# Fitting a minibinder to a basic site on the RNase P protein

Lysine and arginine pose a double problem for a binder. Their charged tips need polar partners, while their long hydrocarbon stems can pack against nonpolar groups. This site on the RNase P protein component from Serpentinimonas was rich in both residues, with leucines and prolines among them.

Target sequence: MLAACATPHTPAGAHALVDTGLGRIRIGKQFDAVLRRAPVAKTPHFALHALALDPVPPPPGAAPALFPGNPHWLGALVPKRSARRAVTRNLVRRQIYALAPDLLAPLSPQAWVVRLRSPFARQQFPSAASDALRQSVRAELLQLLQGPRRA

Starting minibinder, 91 residues: GEEELREEIEDIFMLFVEDELPPEFRDPFEDAFYAEAYPPVSYDPDRPFDPREALEAQRALAERLFARYPGAGEELKRELLRLIEEELARQ

A model of the two together, with the target as the first chain:
Amino acid sequence: MLAACATPHTPAGAHALVDTGLGRIRIGKQFDAVLRRAPVAKTPHFALHALALDPVPPPPGAAPALFPGNPHWLGALVPKRSARRAVTRNLVRRQIYALAPDLLAPLSPQAWVVRLRSPFARQQFPSAASDALRQSVRAELLQLLQGPRRA
Amino acid sequence: GEEELREEIEDIFMLFVEDELPPEFRDPFEDAFYAEAYPPVSYDPDRPFDPREALEAQRALAERLFARYPGAGEELKRELLRLIEEELARQ
Repeated sequence: MLAACATPHTPAGAHALVDTGLGRIRIGKQFDAVLRRAPVAKTPHFALHALALDPVPPPPGAAPALFPGNPHWLGALVPKRSARRAVTRNLVRRQIYALAPDLLAPLSPQAWVVRLRSPFARQQFPSAASDALRQSVRAELLQLLQGPRRA
Repeated sequence: GEEELREEIEDIFMLFVEDELPPEFRDPFEDAFYAEAYPPVSYDPDRPFDPREALEAQRALAERLFARYPGAGEELKRELLRLIEEELARQ
């Protein structure tokens, strides 16, 4: 009789994990540093900028780190010229923050800015938010973020 | 607020890129803008966004880009510089 049934063992920490070491880029200096890097990927509507981060803490007396405390940082740049309606901008931001963290987490320490670089055509997407638009945004973001090259 | 002002200043350059430039110049001008003139030139977090510094960076970038891409044309160069100077005068 096989008694090799292992009781499932779920570590308590795995269930309680909410903060996975992800910073949110919020200040202009942080956006500047990442955007200054040439895009590592582009799709028709999006660009991905990435800045490698040094895991070594700064020496005593040196200037504070620009991306302190977290190995990964994520920002979204969704300008009004590329999405005139606020509901559209919020849809795009929500998709970025829903998809990018899991794709960034296994990578070496780095900061990402995902940028909406051109508007989705109103003829194809007449509603400011729709399931069709959301699916198109999601599919294109997956193409962008899972692309073959990270320079 | 400050975020809206940043977008208004960005739009001086980027609407011109999107609306006025021939298609073959749009990507190189876009890429250069984000590398060299977006966002504000100040990196001190205790210093507020300075629209004059941002517009001066846009002006310098425009001069370099039209020198590098003379095929984009002298008329378009003058128009972009006029838009930047007009906004500088407002600041």

Nothing was measured in a laboratory: all structures and outcomes were computational predictions.

At the start, the binder's helix 1 lay against the target's K80 and R81. Helix 2 ran past the target's R117, R115 and K42 toward L35, L77 and D32. Each mutant carried one or two swaps in the binder and was compared with the incumbent, the best design up to that point.

## Around the target's R81 and D32

The first mutant combined E7W and E10Q, and the modelled interface deteriorated sharply. E7 had packed against the target's K80 and hydrogen-bonded to its backbone, while E10 had formed a salt bridge with R81. Tryptophan lay against L77, P79 and K80 without that hydrogen bond, and glutamine found no lasting partner. The added packing probably could not replace the polar contacts, though the swaps' separate effects were unknown.

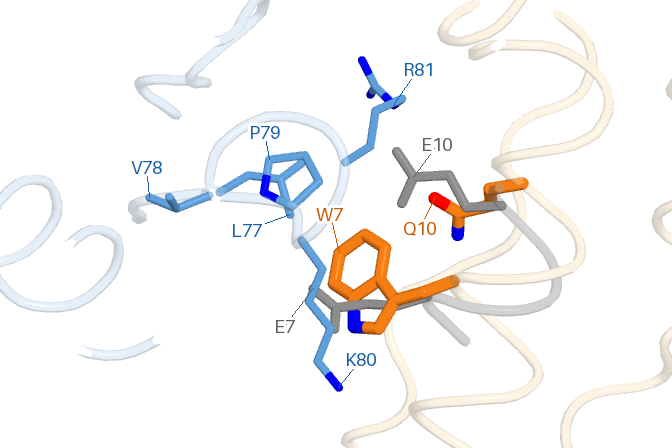
E7W and E10Q near the target's L77, P79, K80 and R81, with old side chains gray, new ones orange and target residues blue. The close-ups each come from a single predicted structure, whose polar contacts are dashed; the description keeps to bonds found in a majority of the models.

With Y43V, in the loop after helix 2, the modelled interface was essentially unchanged. Tyrosine had only grazed the target's K29 and D32, and valine made no persistent contact, so the ring seemed to contribute little. The starting design remained the incumbent.

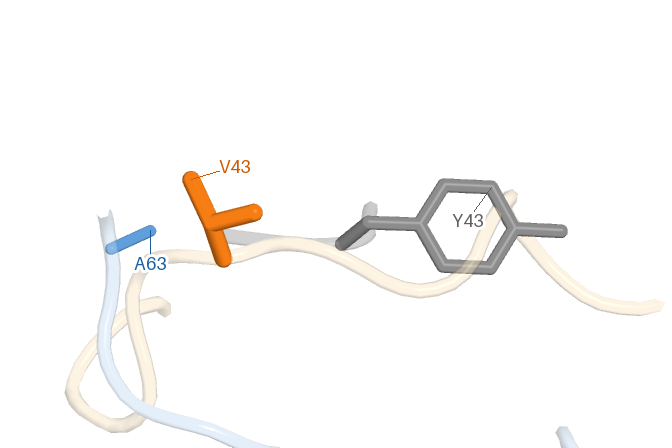
Y43V with the target's A63, the old binder overlaid on the new pose.

Y34E, in helix 2, made the modelled interface deteriorate severely. Tyrosine had hydrogen-bonded to the target's R81 and rested against R115, whereas the mutant could not be placed with confidence. Glutamate might seem a natural partner for arginines, but it presumably lacked the reach and flat surface of the phenol ring.

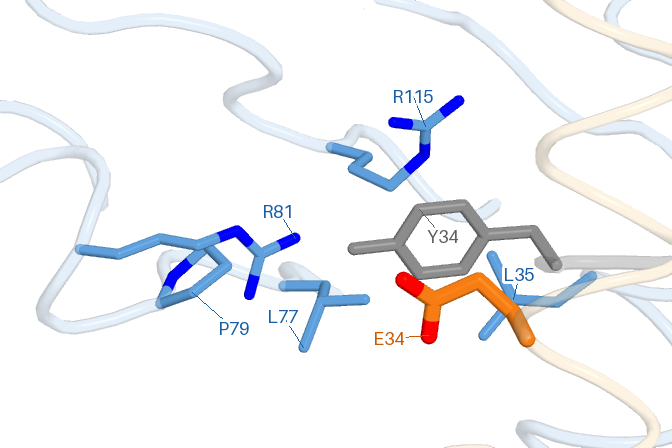
Y34E overlaid on the earlier pose, with the target's L35, L77, P79, R81 and R115.

Next came E18L in helix 1, and the modelled interface improved. The glutamate's salt bridge to the target's R81 gave way to leucine packing against R81 and S118, and the binder's D11 also gained packing against R81. Since the binder's E10 and D11 already paired with that arginine, nonpolar cover may have been worth more than another charge. This mutant became the incumbent.

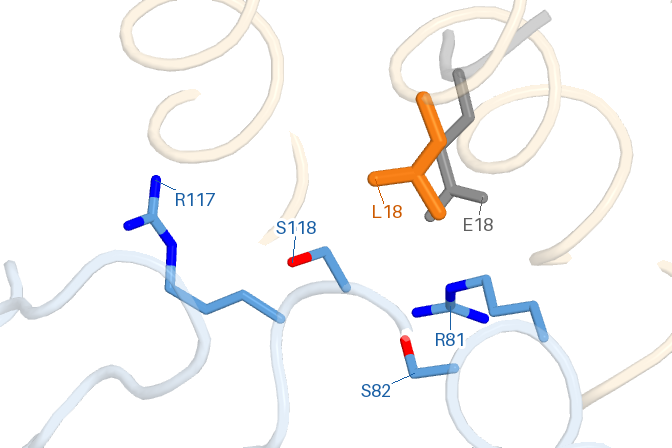
E18L beside the target's R81, S82, R117 and S118.

## The binder's loops and helix 1

When P40F, at the end of helix 2, was paired with Y43V, the modelled interface improved. Neither proline nor phenylalanine at position 40 held a contact, but the pose shifted, and V43 formed a backbone-to-backbone hydrogen bond with the target's G28. The binder's E7 gained a salt bridge to K80, and its Y34 gained packing against L77, although its L18 left S118.

Replacing proline may have let the loop settle differently. Y43V alone had been neutral in the starting design, but P40F was never tried alone, so the credit belonged to the pair. Both swaps were carried forward.

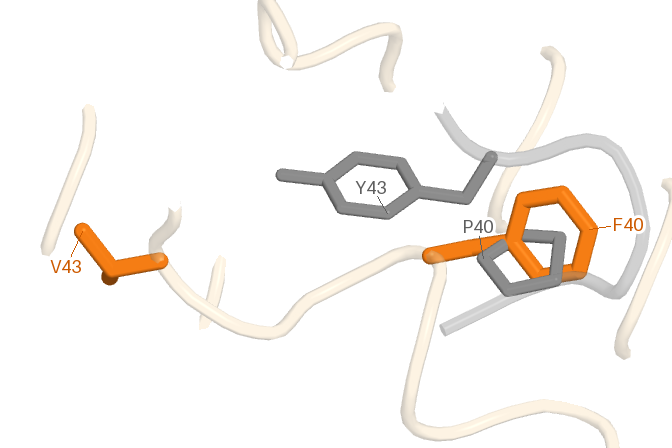
P40F and Y43V, the old binder overlaid on the new pose, with no target residue close enough to draw.

G1D left the modelled interface about where it was. Neither glycine nor aspartate at the binder's N-terminus engaged the target, and the swap was not kept.

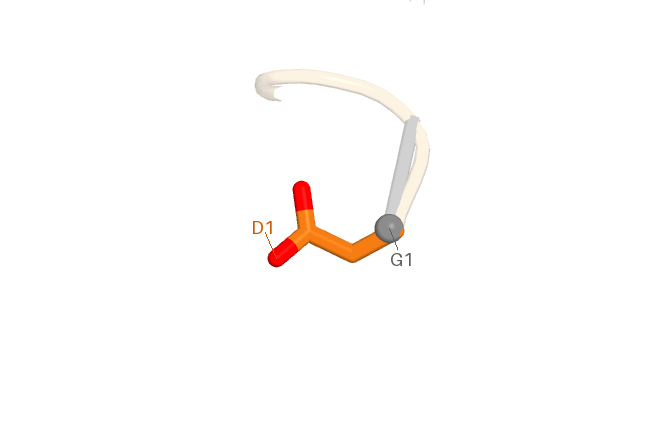
G1D, with no target residue near enough to show.

The modelled interface deteriorated greatly with E10K and V43M together. Methionine preserved the backbone hydrogen bond to the target's G28, but lysine only brushed R81, where glutamate had packed and formed a salt bridge. The binder's E7 also lost hold of K80, and its L15 of R81. Repulsion between lysine and arginine was a plausible cause, although a cost from methionine could not be excluded.

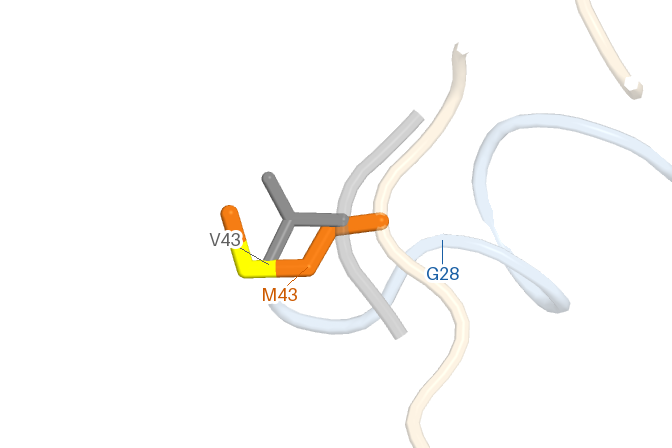
V43M beside the target's G28.

## The acidic faces of the two helices

D11E in helix 1 came with E30N in helix 2, and the modelled interface deteriorated steeply. D11 had formed a salt bridge with the target's R81, and E30 with R115 and R117. One swap lengthened an acid and the other replaced an acid with a shorter, neutral amide. No reliable pose emerged to show which mattered more.

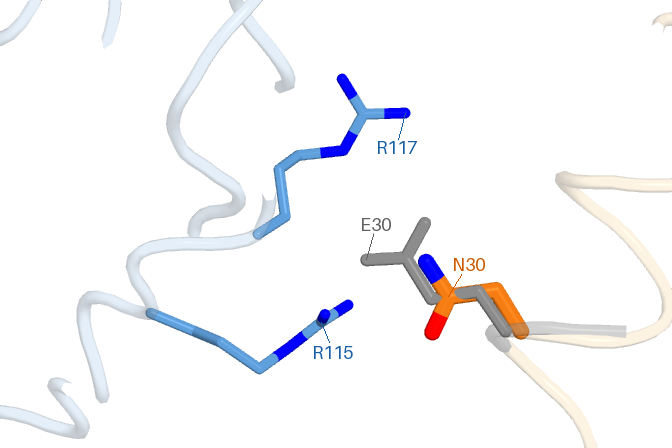
E30N with the target's R115 and R117.

Under E7Y, the modelled interface deteriorated markedly. Tyrosine still lay against the target's K80 but could not reproduce the glutamate's salt bridge. Together with the earlier tryptophan mutant, this suggested that an aromatic ring was a poor substitute for a carboxylate here.

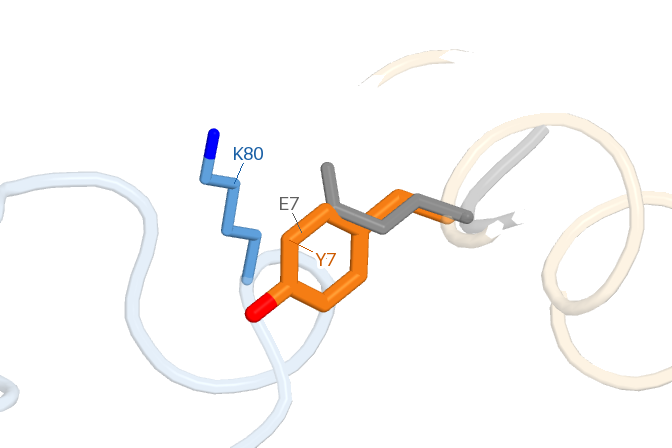
E7Y beside the target's K80.

D11E was then tried alone, and the modelled interface deteriorated heavily. Glutamate still packed against the target's R81, but its salt bridge went to R84 instead. The binder's E10 lost packing against R81, and its loop residues D44 and P45 let go of K29 and I27. The charge was unchanged, so one extra methylene apparently put it in the wrong place. This swap could have accounted for the preceding D11E and E30N result by itself.

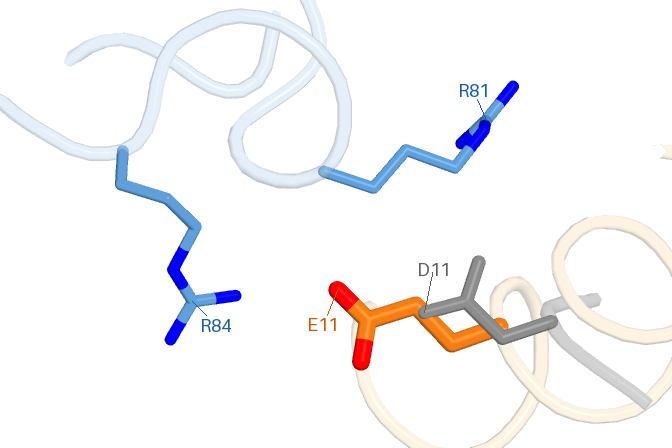
D11E with the target's R81 and R84.

For D27S with Y38E, both in helix 2, the modelled interface deteriorated drastically. D27 had formed salt bridges with the target's K42 and R117, and Y38 had covered L35 and L77. The mutant's position on the target was uncertain. Removing a paired charge and placing an acid against leucines could each have been costly.

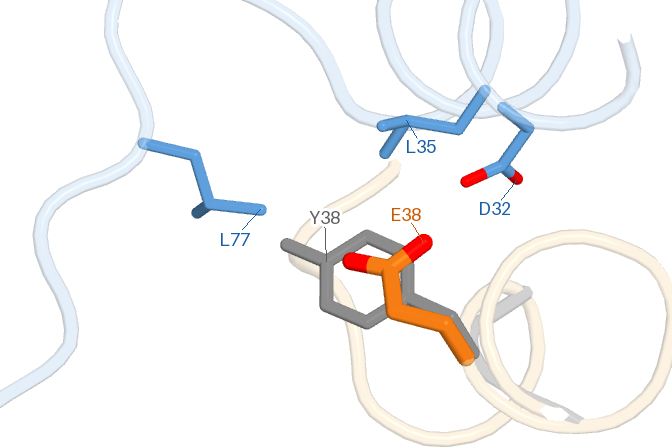
Y38E overlaid on the earlier pose, with the target's D32, L35 and L77.

D19N, in helix 1, improved the modelled interface. Neither aspartate nor its neutral counterpart asparagine made a stable contact with the target, so the contacts did not explain the gain. The swap joined the incumbent.

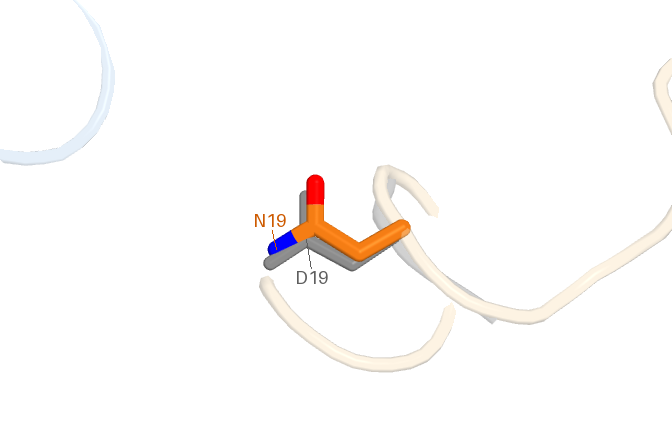
D19N, with no target residue within drawing range.

## Along helix 2 and its surroundings

After the binder's P39I swap, the modelled interface deteriorated sharply. Proline had rested against the target's D32, whereas isoleucine held no contact. The pose moved, pulling the binder's Y34 off L35 and L77 and costing its E10 the packing against R81. Proline's compact, rigid ring may have helped seat this end of the helix.

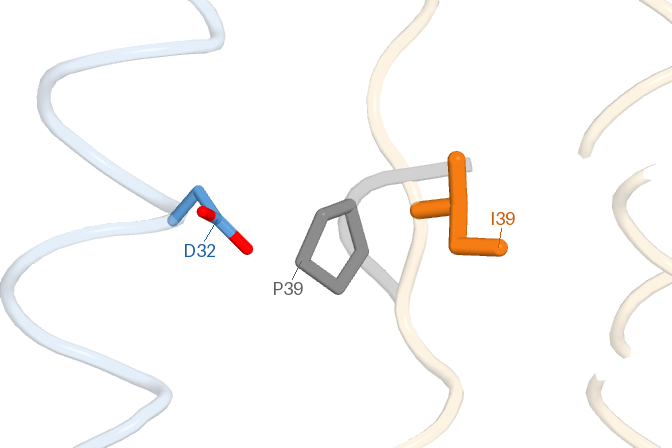
P39I near the target's D32.

Combining E20R in helix 1 with Y38H, the mutant that followed saw the modelled interface deteriorate. Position 20 made no regular contact with either side chain. Histidine packed against the target's R36 instead of L35 and L77, and the pose shifted. The binder's E7 traded its K80 salt bridge for a hydrogen bond to that residue's backbone, its Y34 left L77, and its S42 lost a hydrogen bond to D32. A smaller, more polar ring probably suited the leucines less well, but the added positive charge may also have contributed.

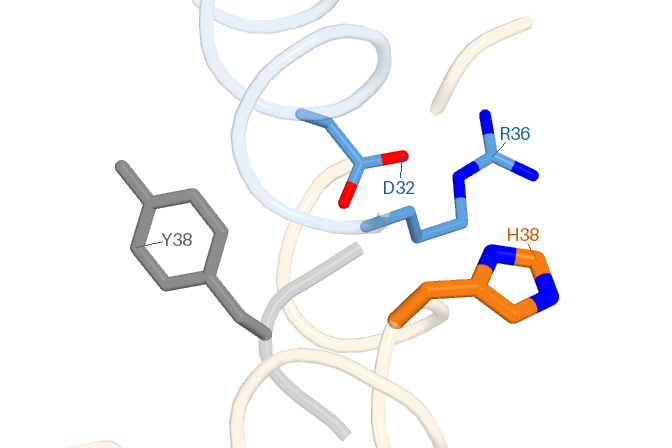
Y38H with the target's D32 and R36, the old binder overlaid on the new pose.

M14W, in helix 1, brought a large deterioration in the modelled interface. Tryptophan packed against the target's R81, as methionine had, but the binder's D11 and L15 stopped doing so. The bulky indole seemed to crowd out neighbours that a flexible methionine accommodated.

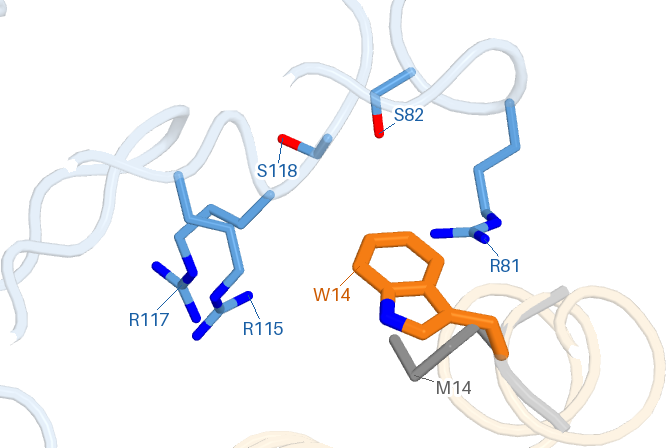
M14W among the target's R81, S82, R115, R117 and S118.

With D27E, the modelled interface deteriorated. Glutamate retained both the packing against the target's K42 and the salt bridges to K42 and R117, so the contacts offered no explanation. The longer chain may have reached the same partners with less favorable geometry.

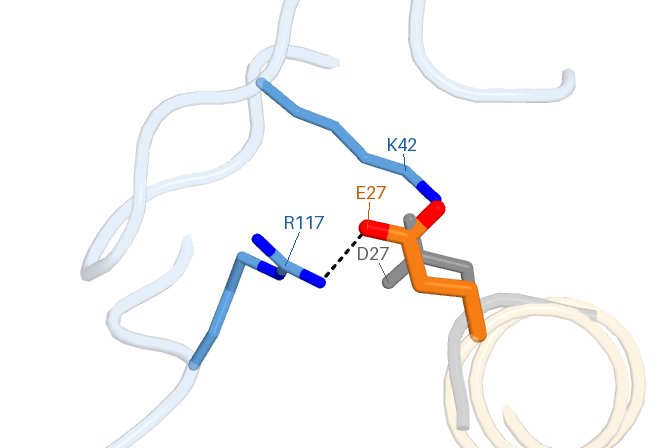
D27E with the target's K42 and R117.

D27Q and Y38V together caused the modelled interface to deteriorate severely. Glutamine removed the charge that had paired with the target's K42 and R117, and valine, though nonpolar, was perhaps too short to cover L35 and L77. The prediction gave no dependable pose, and the two effects could not be separated.

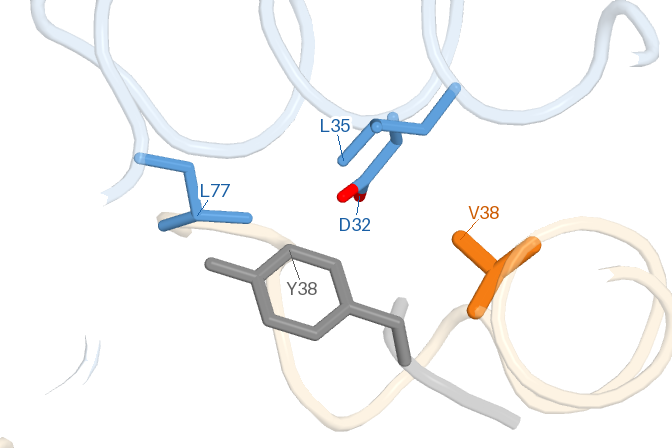
Y38V overlaid on the earlier pose, with the target's D32, L35 and L77.

The modelled interface deteriorated with S42H, in the loop after helix 2. Serine had hydrogen-bonded to the target's D32, while histidine only skimmed G28 and D32. The binder's V43 lost its backbone bond to G28, and its D46 lost a salt bridge to K29, suggesting that the larger side chain displaced the loop.

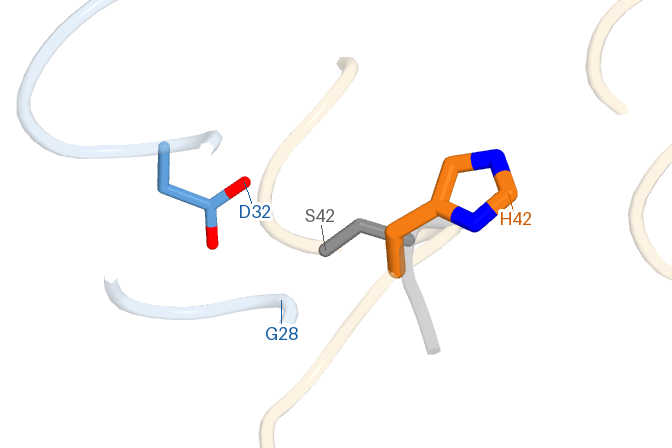
S42H near the target's G28 and D32.

## The whole interface

The best design carried E18L, D19N, P40F and Y43V. Its modelled interface was greatly improved over the start and was predicted with confidence.

Final sequence: GEEELREEIEDIFMLFVLNELPPEFRDPFEDAFYAEAYPFVSVDPDRPFDPREALEAQRALAERLFARYPGAGEELKRELLRLIEEELARQ

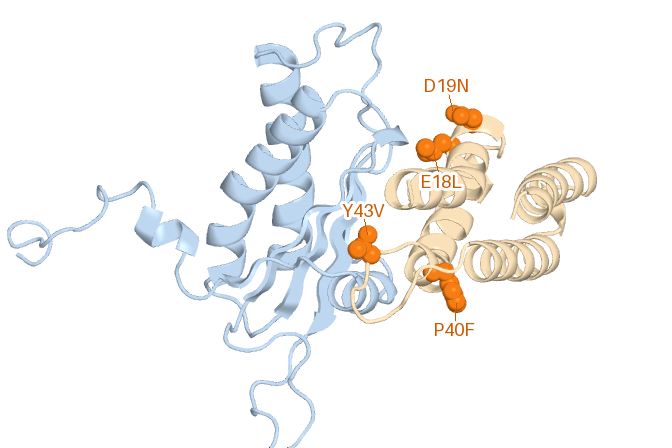
The final complex, with the target pale blue, the binder pale orange and the side chains that differ from the start as orange spheres.

## What this target wants

On helix 1, the predictions favored well-placed acids: the binder's E7 for the target's K80, and E10 with the short D11 for R81. Around that arginine, they favored aliphatic packing from the binder's M14, L15 and L18.

On helix 2, the preferred design set D27, E30 and D31 against the target's K42, R115 and R117. Tyrosines at binder positions 34 and 38 covered the target's L35 and L77, with Y34 also hydrogen-bonding to R81, and proline at 39 rested on D32. In the loop, the predictions favored a small hydrogen-bonding serine at 42 and a backbone at 43 that met the target's G28. The binder's N19, and F40 together with V43, were favored without steady side-chain contacts.

The predictions argued against lengthening the binder's D11 or D27, putting aromatic rings at 7, 14 or 42, and replacing Y34 with an acid or P39 with isoleucine. Removing the acid at 10 or 30, or the tyrosine at 38, also looked unfavorable, though that evidence came only from paired swaps.